Client: The site is mostly β-sheet, where methionine, valine and phenylalanines lie beside threonines and a glutamate. How can a nanobody cover the greasy side chains and still satisfy the polar ones?

The target is an L-amino acid ligase C-terminal domain-containing protein from Chloroflexota: MILRHAIGEEVQSVERDTYAAGVMMIPIPSAGMLKAVKGVEEAEAVPLITGVEITAQLHHLLVPLPEGASYLGFIFARGDTPEAVEEAIRQAHSRLHFEIRREIPVLSMR

The starting nanobody is: DVQLVESGGGLVQPGGSLRLSCAASESVLSGNSVAWYRQGPGEQRELVAVIQRKGVPVYADSVKGRFTISRDNAKNMVYLLMSNLRPEDTAVYYCNRLFRDPWGQGTQVTVSS

The predicted pose of the binder on its target:
């Protein structure tokens, strides 16, 4: 993060602007069907958040790692320090709610 | 269906450099966050770097200071410049829109003396 500004650049005093950036890959907490995602606008409004991208598809089966191979989404942040970035991501994650239900037996509904 | 094509891999000695390219059959890269992942034999795909639509890049700790992700929205291309390569960087490298279908075939990077 911070070290990129120190790379052999012949820039006199303009390297004074450093930043930290981070990303969370949102883990799937339990198996089931994704029914709803709430709190995206609230998560995006958290200071330092640069994006919240939900990549899981509604009405698709979720399988947690390691058996699965996917995430619910991604939270991005940028700030002055790694600690501030991590805290912002944690706050944004806490605003998200994923409604996950047990698989509904389709064949048994005949 | 969208096709992702990774290129630029190859055999290189430790300390060498490669530039990977990511192209798509449609203009789907220049409006999206795009990441590079890598997968070694018997391993899960690991995030290497990501570039947000409007944000700054984020790098895995193992590649910070050595790899640079960039994009050219006019050409609908995303790149990964890899410098000071190490044997542990050996893997198949994939570009992807944040770990979701579709995936390309990847490009093999082998770092060996």
């Amino acid at each position: 993060m911070i070290l990129r500004h120190a790379i052999g650049e012949e820039v006199q005093s303009v390297e004074r602007d450093t930043y930290a950036a981070g990303v969370m890959m949102i883990p799937i907490p339990s198996a089931g069907m994704l029914k709803a995602v709430k709190g995206v606008e609230e998560a995006e409004a958290v200071p330092l958040i640069t994006g919240v991208e939900i990549t899981a598809q509604l009405h698709h089966l979720l399988v947690p790692l390691p058996e699965g191979a996917s995430y619910l989404g991604f939270i991005f942040a940028r700030g002055d320090t790694p600690e501030a970035v991590e805290e912002a991501i944690r706050q944004a994650h806490s605003r998200l709610h994923f409604e996950i239900r047990r698989e509904i037996p389709v064949l048994s509904m005949r | 269906d969208v096709q992702l094509v990774e290129s630029g891999g190859g055999l290189v000695q430790p300390g060498g450099s490669l530039r990977l390219s990511c192209a798509a059959s449609e203009s789907v890269l220049s409006g999206n966050s795009v990441a590079w992942y890598r997968q070694g034999p018997g391993e899960q795909r690991e995030l290497v770097a990501v570039i947000q639509r409007k944000g700054v890049p984020v790098y895995a700790d193992s590649v910070k200071g050595r790899f640079t992700i960039s994009r050219d929205n006019a050409k609908n291309m995303v790149y990964l410049l890899m410098s000071n390569l190490r044997p542990e960087d050996t893997a198949v490298y994939y570009c992807n829109r944040l770990f979701r279908d579709p995936w390309g075939q990847g490009t093999q990077v082998t770092v060996s003396s």

Consultant: All structures and binding effects here are inferred by computation, not observed. Numbering runs sequentially along each chain, without an antibody scheme. Initially, the binder's CDR2 lies against target A21 to V23, T50 and F76. CDR3 covers target E53, T55, A69 to Y71, F74 and F76, while binder S33 in CDR1 hydrogen-bonds to E53.

Client: What do R53→K in CDR2 and R100→Y in CDR3 do together?

Consultant: Predicted affinity rises, making this the parent sequence. Binder K53 grazes target E53, where arginine had no steady contact, and Y100 rests on target T55 as R100 did. The pose shifts, bringing binder F99 against target F74. This variant cannot apportion the credit.

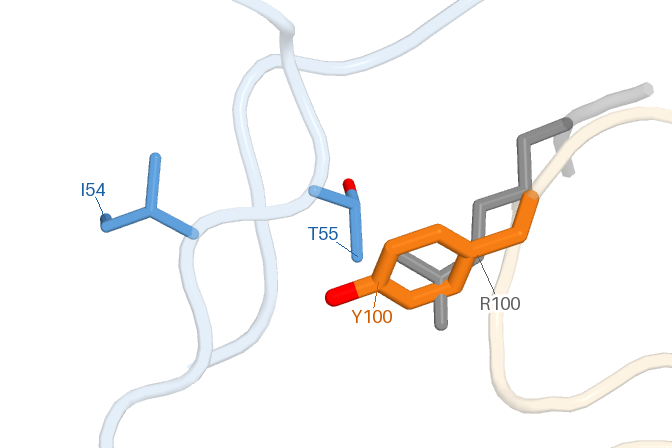
R100→Y beside target I54 and T55, with the old side chain gray, the new one orange and target residues blue. Dashes in these pictures mark polar contacts in a single prediction; a bond that most other predictions lack is treated as absent in the text.

Client: And S33→W with Q52→L in CDR2?

Consultant: Predicted affinity falls sharply, and no reliable pose emerges. The old side chains hydrogen-bonded to target E53 and T50, respectively. Lost polar pairing or tryptophan's bulk could be responsible.

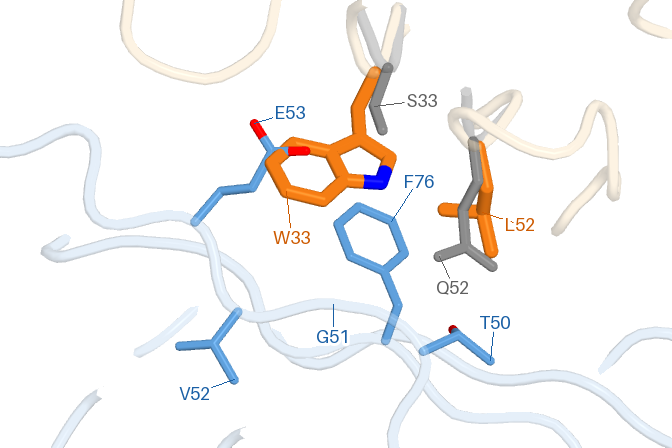
S33→W and Q52→L laid onto the parent's pose, near target T50, E53 and F76.

Client: What about L98→Y in CDR3?

Consultant: The fall in predicted affinity is steep, with the binder's placement uncertain. Leucine nestles among target E53, T55, F74 and F76, a space probably too tight for a rigid aromatic ring.

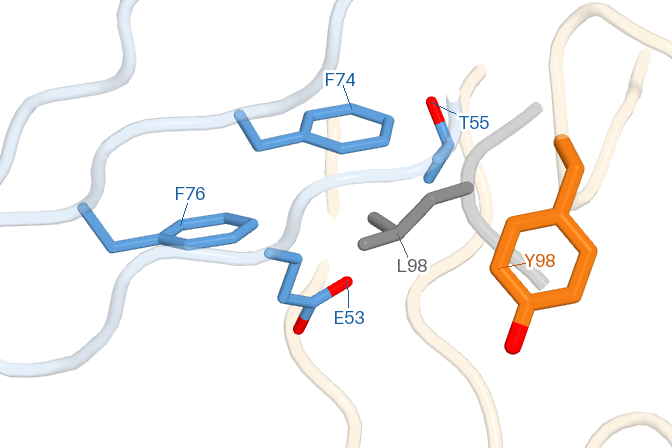
L98→Y among target E53, T55, F74 and F76.

Client: L98→I together with F99→E?

Consultant: Predicted affinity falls heavily, without a dependable pose. Isoleucine branches closer to the backbone than leucine, while glutamate puts charge where a ring lay against target A69 to Y71 and F74. Either could disrupt the packing.

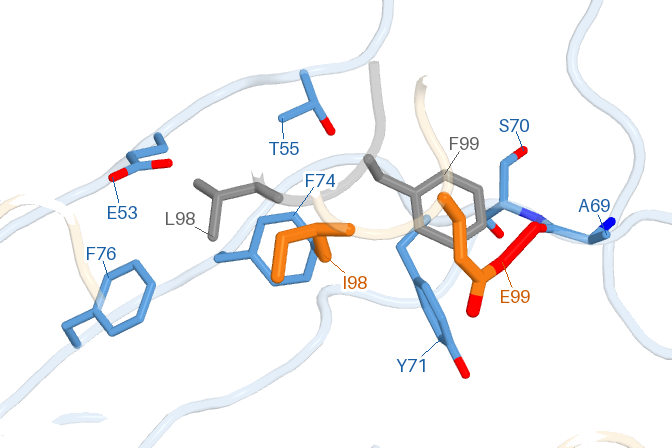
L98→I and F99→E, with target T55, Y71, F74 and F76.

Client: How do Q52→I and Y59→Q fare in CDR2?

Consultant: They bring a large fall in predicted affinity. Isoleucine keeps glutamine's contact with target F76 but cannot hydrogen-bond to target T50. Binder position 59 leaves target V14 and only brushes R4 and H5. The missing hydrogen bond is a plausible, unisolated cause.

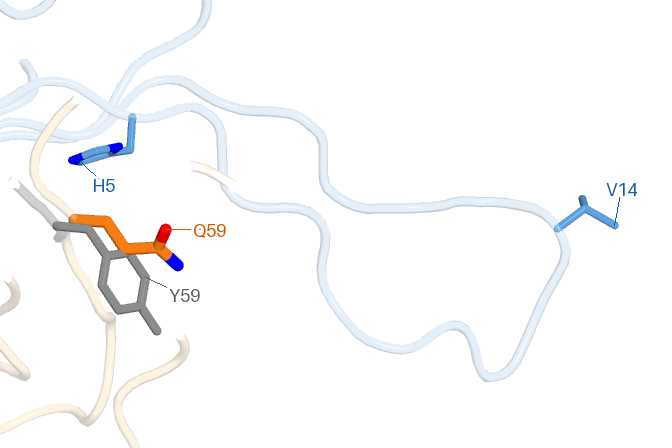
Y59→Q with target H5 and V14.

Client: What happens with V56→L, also in CDR2?

Consultant: Predicted affinity rises, and the parent sequence takes this change. Valine lay against target R78, whereas the longer leucine meets target T50. In the shifted pose, binder Q52 adds a hydrogen bond to T50's backbone, so the benefit may be partly indirect.

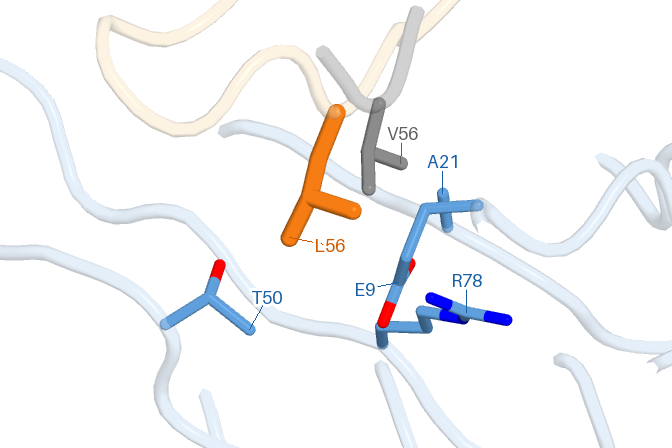
V56→L near target A21, T50 and R78.

Client: And Y100→W?

Consultant: Here predicted affinity falls. Tryptophan still lies on target T55 but lacks the hydrogen bond tyrosine makes to target I54's backbone in this parent. The binder moves, and its L98 loses target E53 and T55. New contacts with target V14 and R16 apparently cannot compensate.

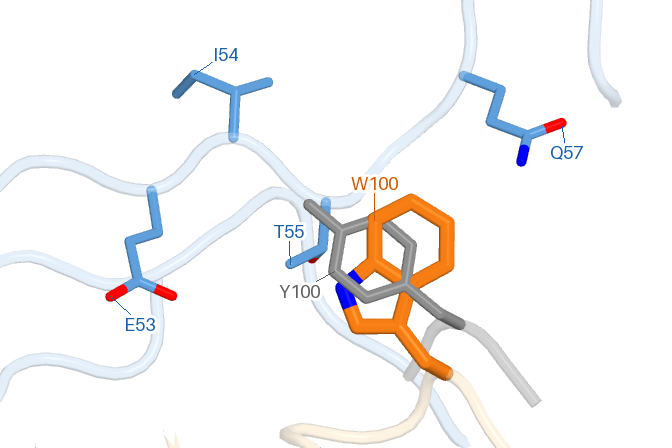
Y100→W beside target E53, I54 and T55.

Client: Suppose L98→K comes with Y100→G?

Consultant: Predicted affinity falls a long way. Lysine retains target T55 but loses E53 and F74, and glycine has no lasting contact. As the pose shifts, binder Q52 releases target T50's backbone. Both charge near a greasy patch and the missing ring may contribute.

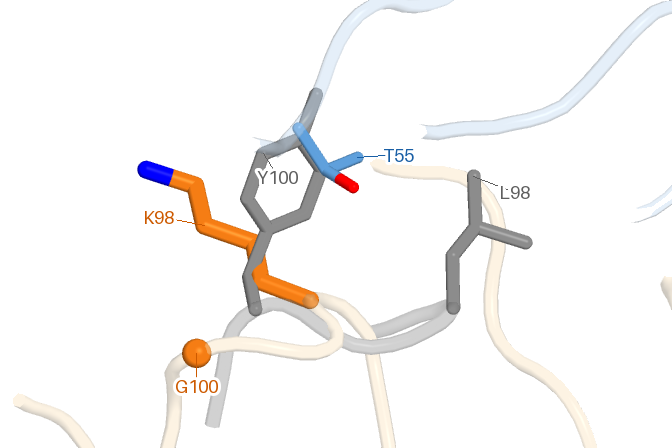
L98→K and Y100→G near target T55, with the old binder laid onto the new pose.

Client: Y100→S by itself?

Consultant: That variant's predicted affinity falls. Serine loses tyrosine's contacts with target I54 and T55, and binder Q52's bond to target T50's backbone goes too. A hydroxyl seems insufficient without the ring's reach and surface.

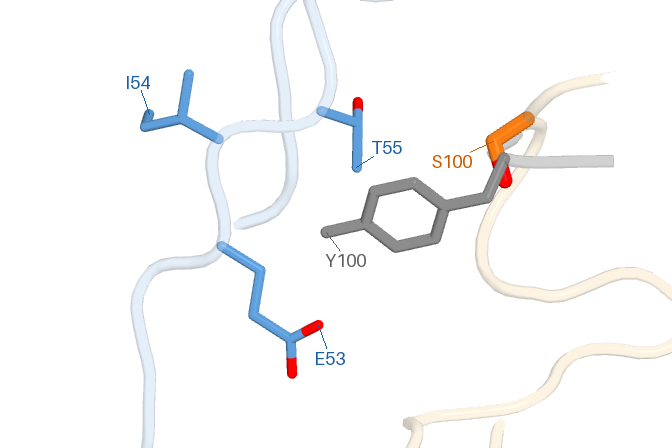
Y100→S with target E53, I54 and T55.

Client: What does K53→S do?

Consultant: Predicted affinity falls markedly. Lysine's faint contact with target E53 disappears, the pose shifts, and binder L98 leaves target T55. Charge attraction may matter, but so light a contact hardly explains a loss this large.

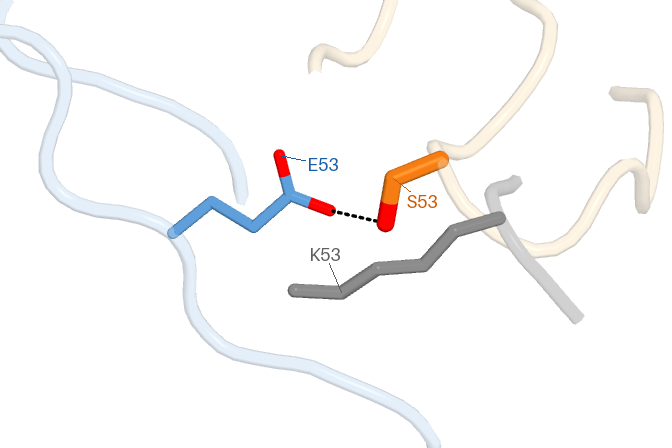
K53→S near target E53.

Client: And Y59→Q alone?

Consultant: Predicted affinity holds about steady. Both side chains merely skim target R4, although the pose shifts and binder framework residues Y37 and Q44 reach target M25 and P66, respectively. This points to Q52→I as the costly half of the earlier pair, albeit in a different parent.

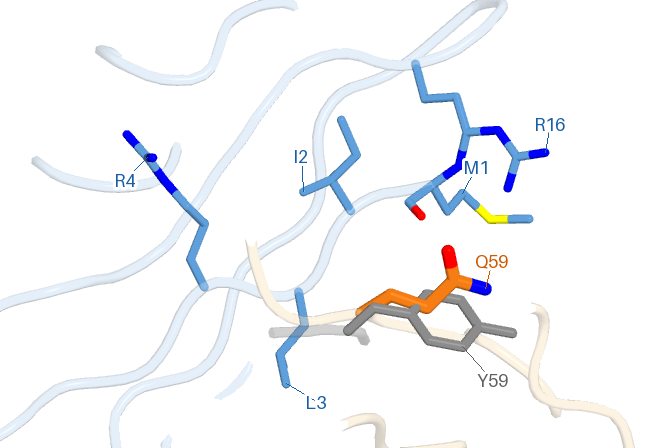
Y59→Q near target L3, R4 and R16.

Client: How about V58→F in CDR2?

Consultant: There is little change in predicted affinity, so valine stays. The ring keeps target A21 and G22 and trades V23 for F76, while the binder's Q52 and K54 settle against target T50. One hydrophobic fit seems to replace another.

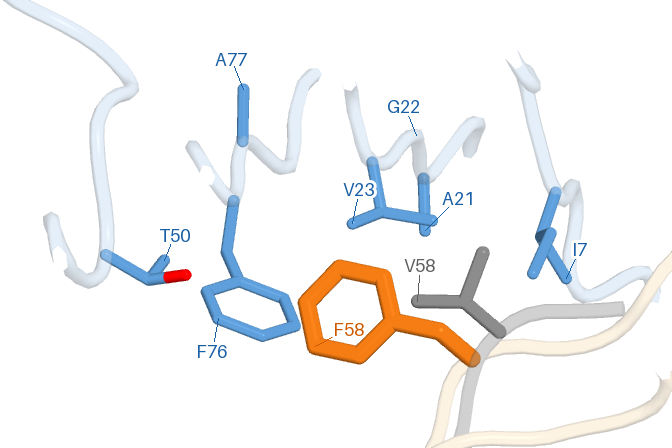
V58→F among target A21, G22, V23 and F76.

Client: What of K53→R, restoring the starting residue?

Consultant: Predicted affinity falls steeply. Arginine grazes target E53 just as lysine does, but the pose moves and binder Q52 loses target T50's backbone. Positive charge alone is therefore not enough. Lysine's slimmer tip may fit better, though the contacts leave that unsettled.

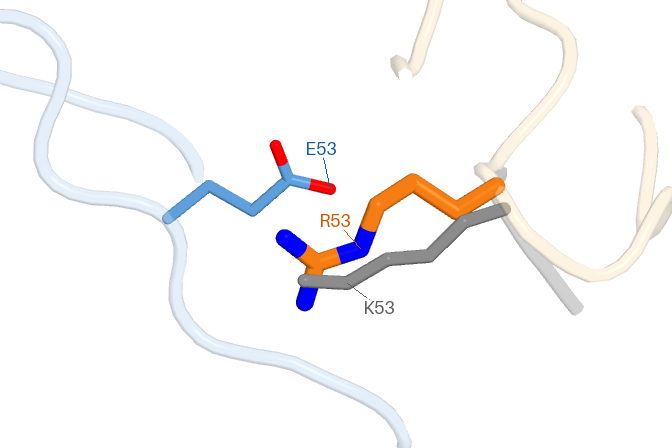
K53→R near target E53.

Client: And L98→H?

Consultant: A large fall in predicted affinity follows. Histidine keeps target T55 but loses E53 and F74. With the shift in pose, binder L56 leaves target T50 and binder Q52 loses its bond to that residue's backbone. Like tyrosine, this flat, more polar ring probably cannot reproduce leucine's fit.

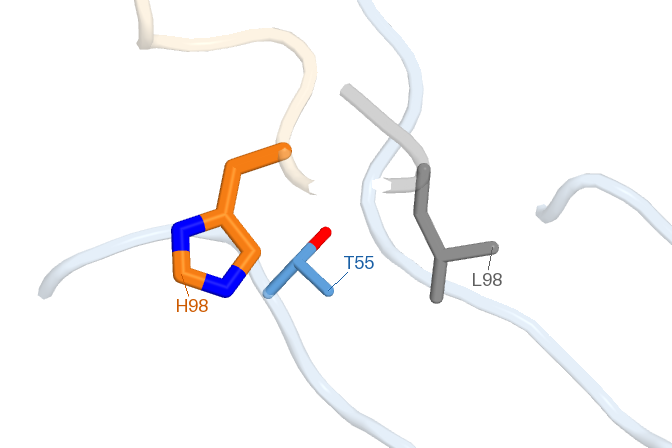
L98→H near target T55, with the old binder laid onto the new pose.

Client: What about Y59→K?

Consultant: Predicted affinity is essentially unchanged. Lysine lies against target I7 instead of skimming R4. Given the glutamine result, this position looks peripheral, and the parent keeps tyrosine.

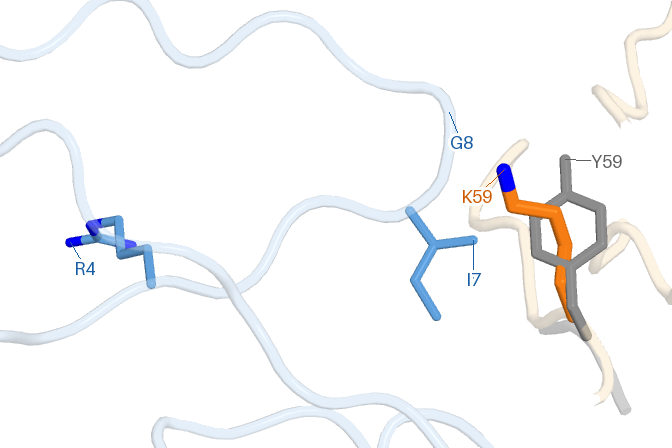
Y59→K with target R4, I7 and G8.

Client: Q52→S combined with Y100→Q?

Consultant: Together they make predicted affinity fall sharply. Serine still touches target F76 but appears too short to hydrogen-bond to target T50, and glutamine loses tyrosine's hold on target I54 and T55. The pose shifts, and binder F99 leaves target F74. Both loops lose contacts, so neither change takes sole blame.

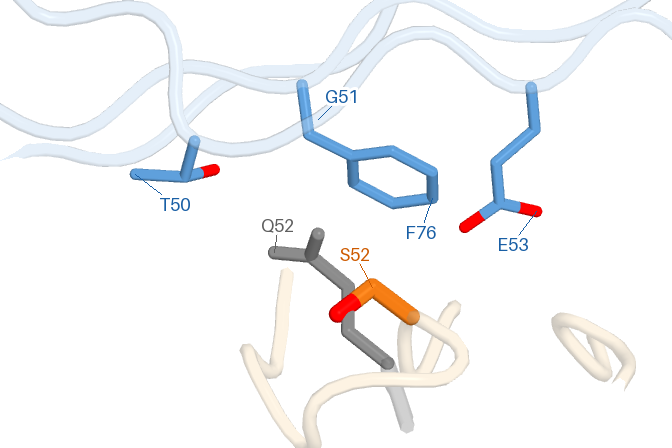
Q52→S near target T50, E53 and F76.

Client: And P57→I in CDR2?

Consultant: Predicted affinity rises, and the change is kept. Like proline, isoleucine only brushes target Y19 and A21. Its neighbors adjust, however: binder L56 moves from target T50 to A21, and binder Q52 now also presses against T50. Removing proline's backbone constraint may let the loop settle, since direct contact explains little.

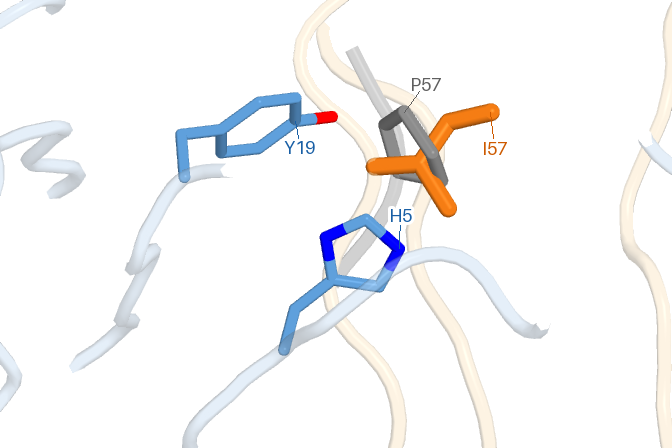
P57→I near target H5 and Y19.

Client: Which design comes out best overall?

Consultant: That last variant, carrying R53→K, V56→L, P57→I and R100→Y. Its predicted affinity is far above the start's, and its interface is modelled with confidence.

Its sequence is: DVQLVESGGGLVQPGGSLRLSCAASESVLSGNSVAWYRQGPGEQRELVAVIQKKGLIVYADSVKGRFTISRDNAKNMVYLLMSNLRPEDTAVYYCNRLFYDPWGQGTQVTVSS

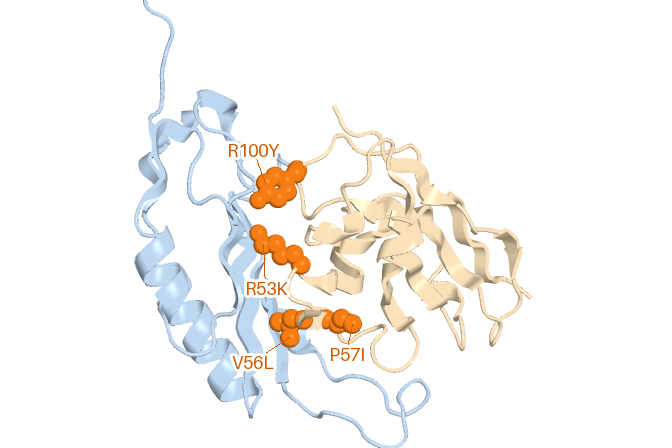
The whole final complex, target pale blue and binder pale orange, with side chains that differ from the start as orange spheres.

Client: So what does this target want from a binder?

Consultant: The predictions favor well-fitted hydrophobic side chains flanked by polar ones with the right reach. In CDR3, that means leucine at 98 against target F74 and F76, with F99 spread over target A69 to Y71, although F99 was never changed alone. Position 100 favors tyrosine, which covers target T55 and, in the final model, hydrogen-bonds to target E53, as binder S33 does.

In CDR2, the predictions favor glutamine at 52 to bond with target T50's side chain and backbone, lysine at 53, leucine at 56 against target Y19, A21 and R78, and isoleucine over proline at 57. Position 58 accepts valine or phenylalanine over target A21 and G22, and 59 tolerates polar replacements.

They argue against rings or charge at 98, serine or tryptophan at 100, arginine or serine at 53, and giving up Q52's hydrogen bonds.